The starting design was a 63-residue minibinder against peptide methionine sulfoxide reductase MsrA from Burkholderiales.

Target sequence: MALEAATFGAGRFWDTEAVFQHIRGVKSVQPGYAGGSLVRTSYEEVCSGDTGHAEVVQVMFDTTVVSYASLLEVFFRIHDACSQPFSEGQTASPHRSLVLYHNIEQKRLAQDALKKQERICCSPLRTELAAYQGFIPAEQEHRNFYKNNKNDPYCQEFIIPKIILSREIFARKKLAA

Starting binder sequence: HPLSPAERAAELRSLIIDLIDSLLYEPGPPGAEERWSEEDRREHEERAAEREELIARIREVLR

In silico complex, binder last:
């Protein structure tokens, strides 16, 4: 087992958490905040969106079972990174598309994945690619939202379809192998 | 007290949702089971037991 961390922002971290939790080789997923420029933050400040942080998940995965490249495919499948080009004067959205790389190989693979996704979208991506520089765990009450609230219409309407999209990616890979 | 018709419908819905969730997990590594790690085997067995329990409960509610 060769564990590695990956950090992604793809909208609301409840959705992203649930999706990555269903991937074989992912050992844990923790929701939190990252990507901001503020040195000192409180939980309340992060939730207000004033810190520049995004909602993210930190994924611990076994690199012998699932690849970072496959996690990137899932990342792009579960949110719309092909939307609006850069907005002048925009404060960084806490729900923005974000990849925080933990090492040089992740940076290289993420750059390749962004280029591939741009060709599919036929437009510039709004995905921010930056070095991982720290992570603020979300409060315990936000952890495992999907697992604890499966009956909630939000989970059924918005989360389940994303999990299905992730399964389709791995089903195609199994058939191609 | 026996469940009302509405309570039975709600319980059935919840059990079906749990079963669907269990099925959304990838079944196991590709290739022969003999090559699976002990952890992969344990996870597979736990998921199978979970599904069997859910199916049994659904059948009971449908009686």

The binder lay against the target mainly through its first helix and the following loop. On that helix, I17 rested against target K150, N151 and Q156, and L24 against target I160 and I163. Binder D18 and D21 formed salt bridges with target K150, and D21 also hydrogen-bonded to target H22 and Y146. In the loop, Y25 met target H22, E26 met target R24 and F170, and P29 met target R24. From the second helix, E39 paired with target K27. All structures, and all effects of mutations on binding, were computed rather than measured.

## Variant 1: position 27

Mutating P to F at position 27 was predicted to impair binding. This loop proline had only grazed target R167, and the variant could not be placed reliably on the target. So marginal a contact does not explain the result.

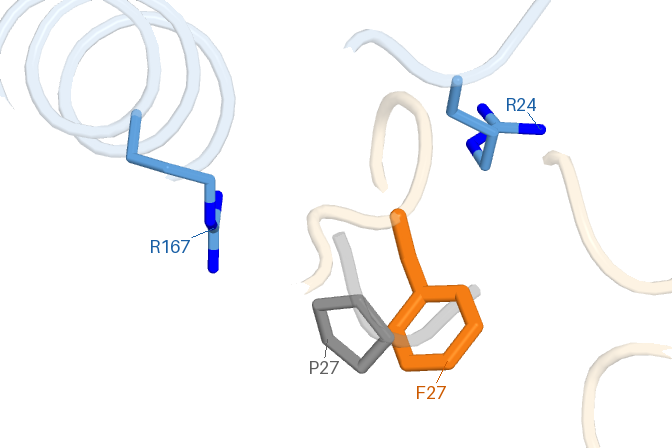
P to F at position 27, with the old side chain in gray, the new one in orange, and target R24 and R167 in blue. Here and below, any dashes link polar atoms that lie close in one sampled model; the text follows the consensus of the predictions, so the two can differ.

## Variant 2: position 26

With E to G at position 26, the binder was predicted to bind much worse. The glutamate had lain against target R24 and F170, and no dependable arrangement emerged for the variant. Glycine removes the side chain and frees the backbone, either of which could have unsettled the loop.

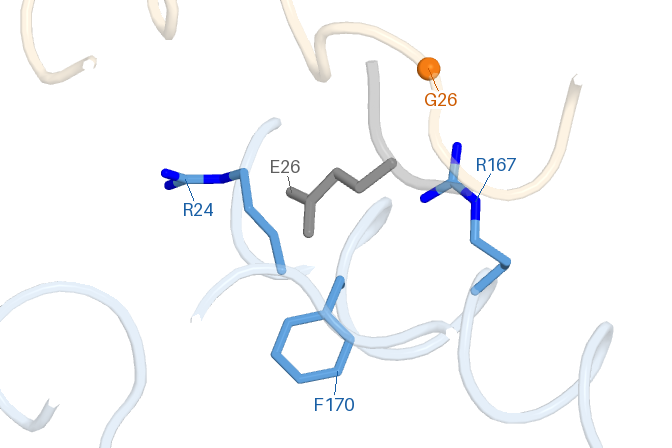
E to G at position 26, with target R24, R167 and F170.

## Variant 3: position 25

Changing Y to A at position 25 was predicted to be strongly deleterious. The loop tyrosine had leaned on target H22, a contact that a methyl group probably could not reproduce, although the variant's placement was uncertain.

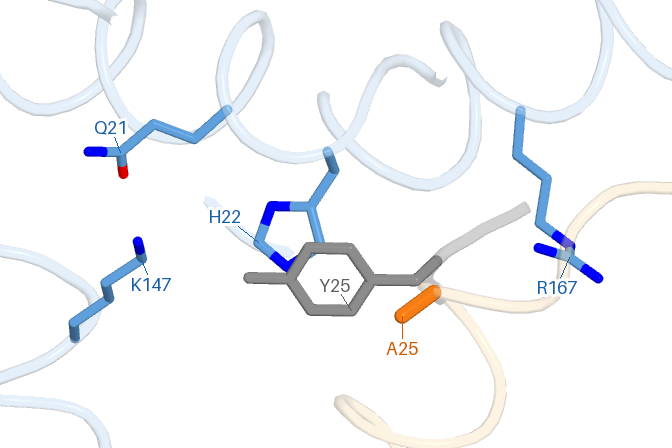
Y to A at position 25, with target Q21, H22, K147 and R167.

## Variant 4: position 28

The mutation G to P at position 28 was predicted to be neutral and was not kept. Both residues merely brushed target R24 and K174, though binder L24 lost its contact with target I160. The loop apparently tolerated a stiffer backbone here without profiting from it.

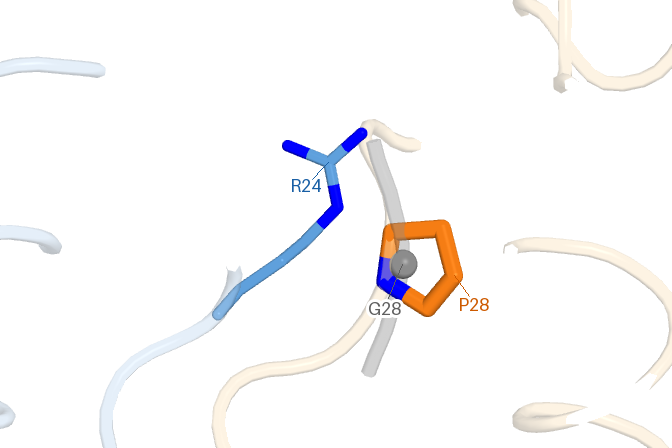
G to P at position 28, beside target R24.

## Variant 5: position 40

Binding was predicted to be greatly impaired by D to S at position 40. This second-helix aspartate had made only glancing contact with target R24, and the variant had no well-defined binding mode. The contacts leave the effect unexplained, though losing negative charge near target R24 and K27 may have mattered.

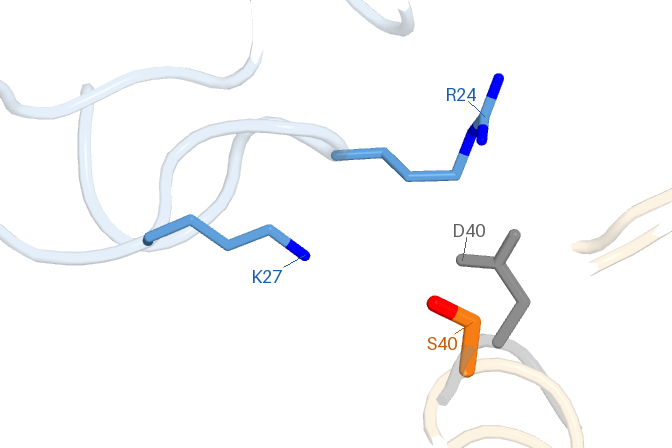
D to S at position 40, with target R24 and K27.

## Variant 6: position 18

The variant carrying D to Q at position 18 was predicted to bind worse. The first-helix aspartate had formed a salt bridge with target K150. The glutamine's contacts could not be assigned, but a neutral amide cannot supply that charge pairing, which plausibly accounts for the loss.

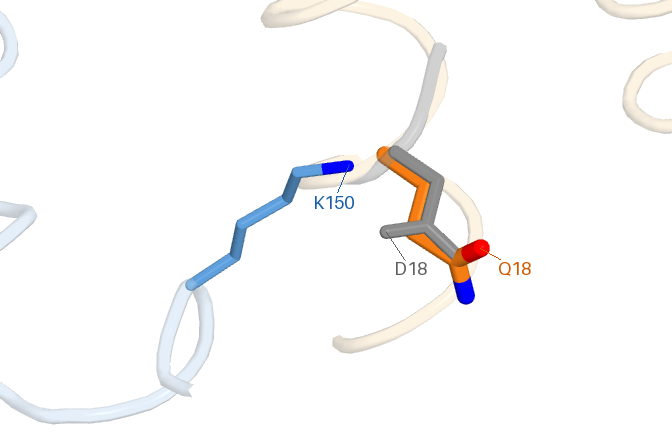
D to Q at position 18, beside target K150.

## Variant 7: position 26

Mutating E to Q at position 26 was predicted to be deleterious. Whether the contacts with target R24 and F170 survived was unclear, because the modelled complex was unreliable. Glutamine has nearly the shape of glutamate, suggesting that charge mattered in this arginine-rich part of the target.

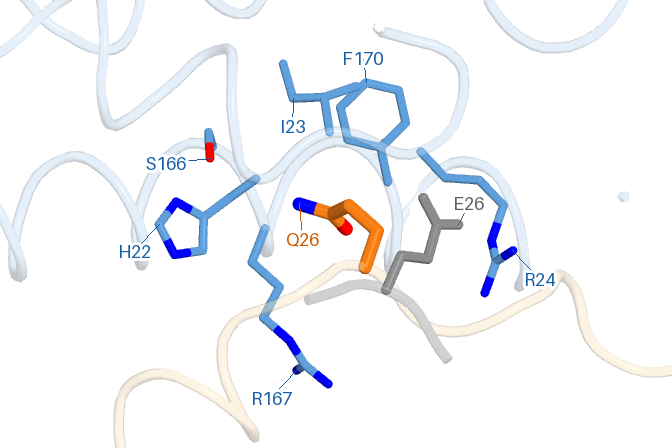
E to Q at position 26, with target H22, R24, R167 and F170.

## Variant 8: position 17

A change of I to S at position 17 was predicted to impair binding. The first-helix isoleucine had nestled against target K150, N151 and Q156, whereas the serine variant could not be positioned with confidence. Even polar side chains offer carbon stems for packing, and serine was probably too small to cover them.

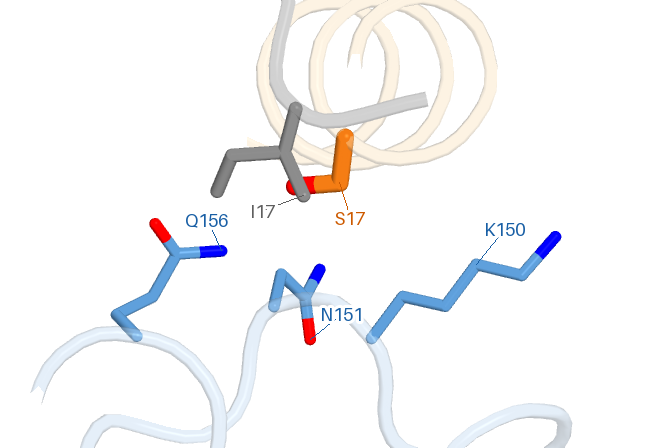
I to S at position 17, with target K150, N151 and Q156.

## Variant 9: position 29

With P to E at position 29, the binder was predicted to bind much better. The proline had rested on target R24. The glutamate instead lay against target V66 and F170 and hydrogen-bonded to the target's S67 backbone and S67 and S70 side chains. Backbone amides and serine hydroxyls suit a carboxylate, so this site probably anchored the loop.

Elsewhere, binder L24, P30 and A32 gained contacts with target I164, K173 and V65, respectively. Binder E26 drew away from target R24, and binder E39 lost its salt bridge with target K27. This variant replaced the starting design as the running best.

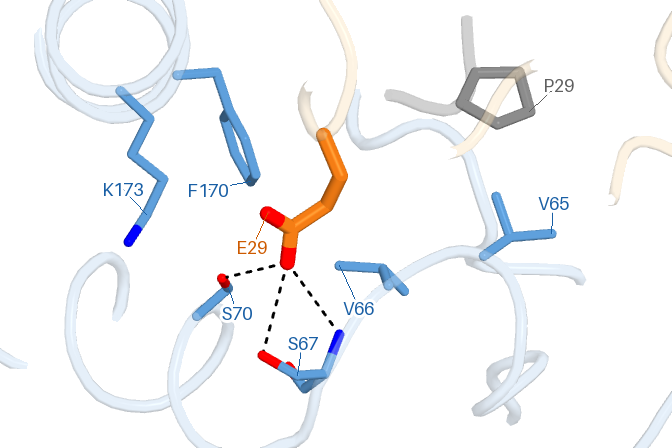
P to E at position 29, with target V66, S67, S70 and F170.

## Variant 10: position 26

On the running best, now carrying E29, E to W at position 26 was predicted to impair binding. The glutamate had only skimmed target R24 and R167. Tryptophan spread over target R167, F170 and A171, and its backbone hydrogen-bonded to that of target H22. These added contacts do not explain the result, but lost negative charge would fit this mutation as well as the glycine and glutamine ones.

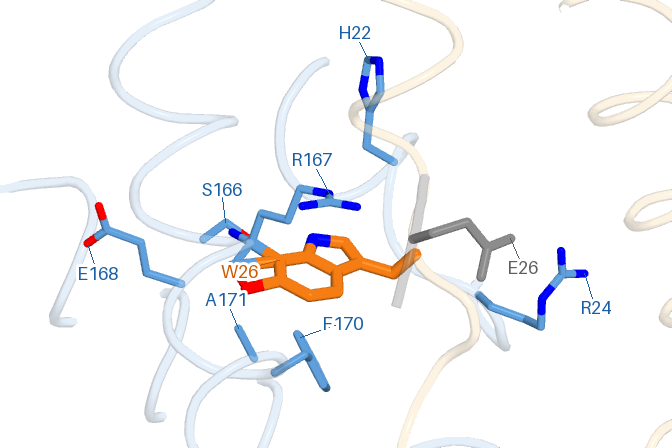
E to W at position 26, with target H22, R24, R167, F170 and A171.

## Variant 11: position 25

Repeated in the E29 background, Y to A at position 25 was predicted to be deleterious. Packing against target H22 gave way to a hydrogen bond from the alanine backbone to target R167, while binder E26 and P27 gained contacts around target I23 and R24. These adjustments apparently did not make up for the missing ring.

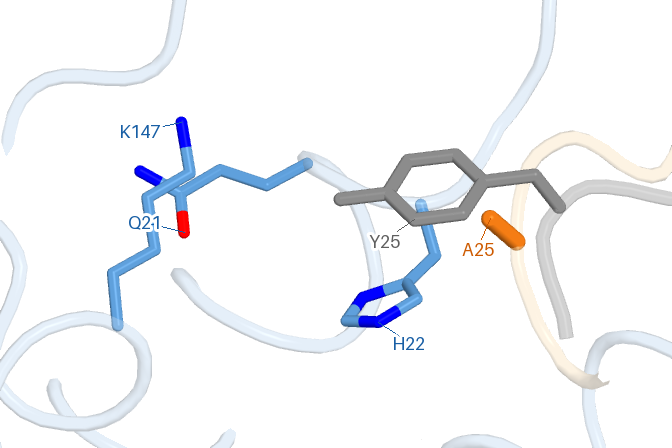
Y to A at position 25, with target Q21, H22 and K147.

## Variant 12: position 29

Changing E to M at position 29 was predicted to impair binding severely. Methionine lay against target K173 and K174, without the glutamate's hydrogen bonds to target S67 and S70. Binder L24, A32 and R35 lost packing against target I164, V65 and T64, respectively, and binder R47 approached the like-charged target R24. The result suggests that the serine site needed a strong hydrogen-bond acceptor, beyond a long, flexible side chain.

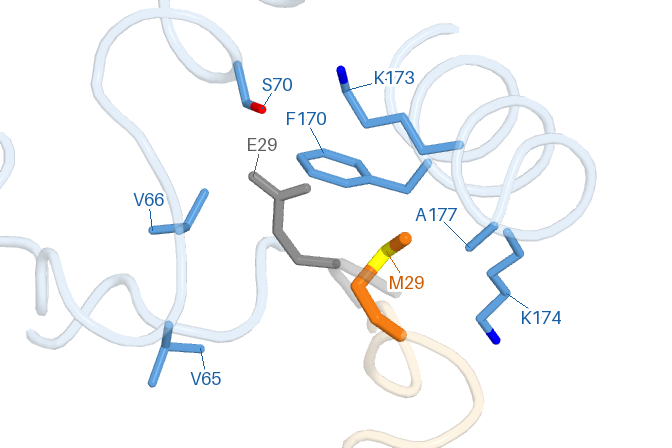
E to M at position 29, with target V66, S70, F170, K173 and K174.

## Variant 13: position 24

The variant with L to F at position 24 was predicted to bind far worse. The first-helix leucine had fitted against target I163 and I164, and no trustworthy complex was obtained with phenylalanine. Both are hydrophobic, so the larger, flat ring may have been the wrong shape for this patch.

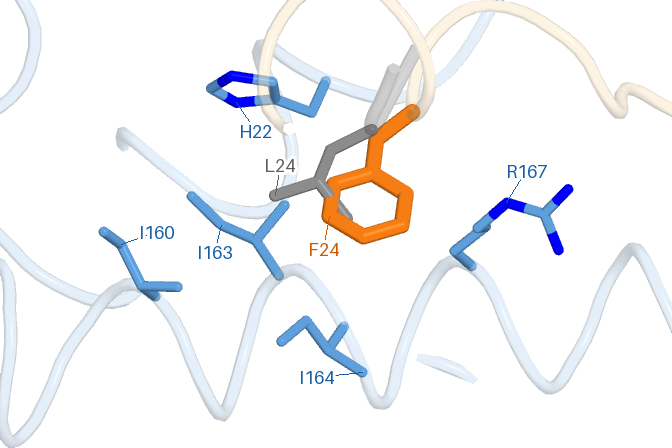
L to F at position 24, with target I160, I163, I164 and R167.

## Variant 14: position 25

Mutating Y to N at position 25 was predicted to be highly deleterious. Asparagine still touched target H22, and binder P27 gained a backbone hydrogen bond with target R24, but binder E29 lost contact with target F170. Together with the alanine variants, this suggests that the large aromatic side chain helped to seat the loop.

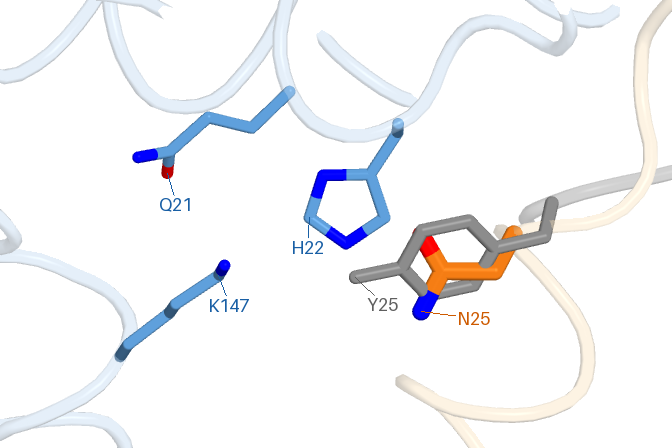
Y to N at position 25, with target Q21, H22 and K147.

## Variant 15: position 30

After P to Q at position 30, the binder was predicted to bind much worse. The loop proline had contacted target K173, K174 and A177, whereas glutamine reached only K174. Reduced packing and a looser backbone next to binder E29 may both have contributed.

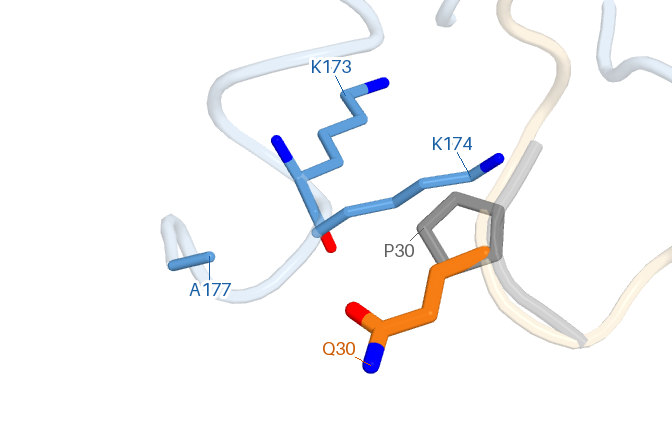
P to Q at position 30, with target K173, K174 and A177.

## Variant 16: position 27

The mutation P to D at position 27 was predicted to improve binding. Proline had sat against target F170, while aspartate formed a salt bridge with target R24. Binder E26 gained a salt bridge with target K174 and the binder Y25 backbone a hydrogen bond to target R167, although binder E29 lost contact with target V66. A small acid probably suited these basic surroundings better than proline or the phenylalanine tried in the starting design. This variant, carrying D27 and E29, became the running best.

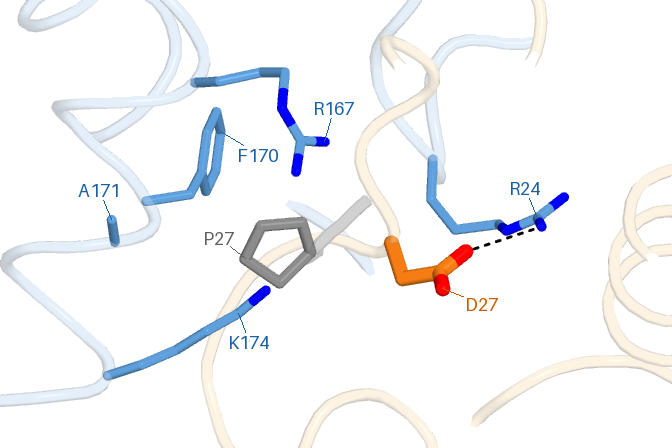
P to D at position 27, with target R24, R167, F170 and K174.

## Variant 17: position 43

Changing E to D at position 43 was predicted to leave binding about the same, and the running best was retained. Both acids formed a salt bridge from the second helix to target R24, and aspartate also pressed against it. With the charge preserved, side-chain length seemed to matter little.

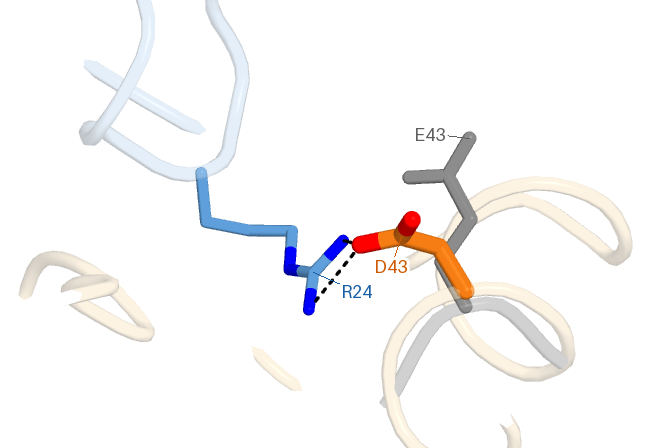
E to D at position 43, beside target R24.

## Variant 18: position 23

With L to K at position 23, the binder was predicted to bind worse. Either residue at this first-helix position scarcely reached target R167. Elsewhere, binder L24 lost contact with target I160, and binder E26 lost its backbone hydrogen bond with target R24 and its salt bridge with target K174. New contacts from binder E29, S37 and D40 to target V66, K27 and R24, respectively, apparently did not compensate. The effect was probably indirect.

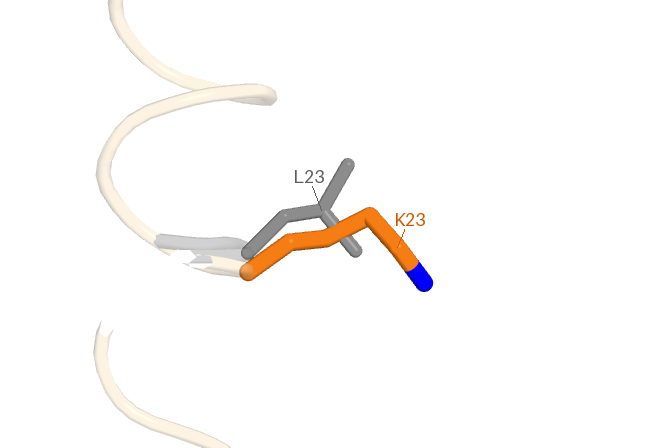
L to K at position 23, with no target residue near enough to be drawn.

## The final design and what the predictions favor

The best design overall was variant 16, which combined P to E at position 29 with P to D at position 27. It was predicted to bind far better than the starting design, and its interface was modelled with confidence.

Final binder sequence: HPLSPAERAAELRSLIIDLIDSLLYEDGEPGAEERWSEEDRREHEERAAEREELIARIREVLR

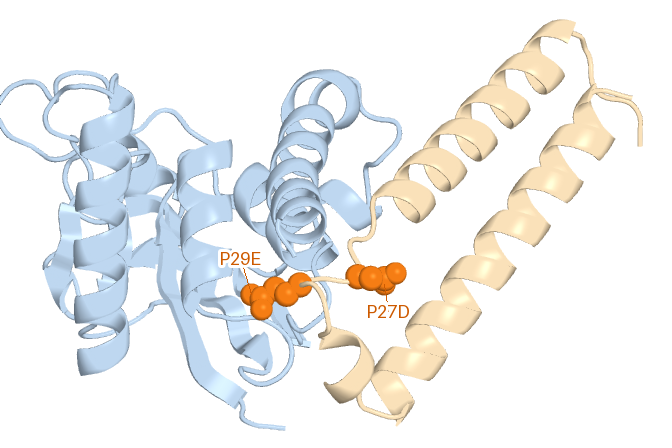
The final complex, with the target in pale blue, the binder in pale orange, and side chains that differ from the start as orange spheres.

Against this largely basic site, the predictions favor an acidic binder with well-fitted nonpolar contacts. On the first helix, they favor aliphatic side chains at I17, beside target K150, N151 and Q156, and at L24, against target I160 and I163. They also favor an acid at D18, which shared target K150 with binder D21, a residue that was never varied.

In the loop, they favor an aromatic ring at Y25 against target H22, acids at E26 and D27 facing target R167, K174 and R24, a carboxylate at E29 for target S67 and S70, and proline at P30 against target K173, K174 and A177. On the second helix, they favor acids near target R24 and K27, with aspartate at position 40 and either acid at position 43.

The predictions argue against neutralizing the acids at binder positions 18, 26, 29 and 40, shrinking I17 or Y25, replacing P30 with glutamine, or placing lysine at position 23. They also disfavor bulky aromatic side chains at binder positions 24, 26 and 27, even where these add contacts.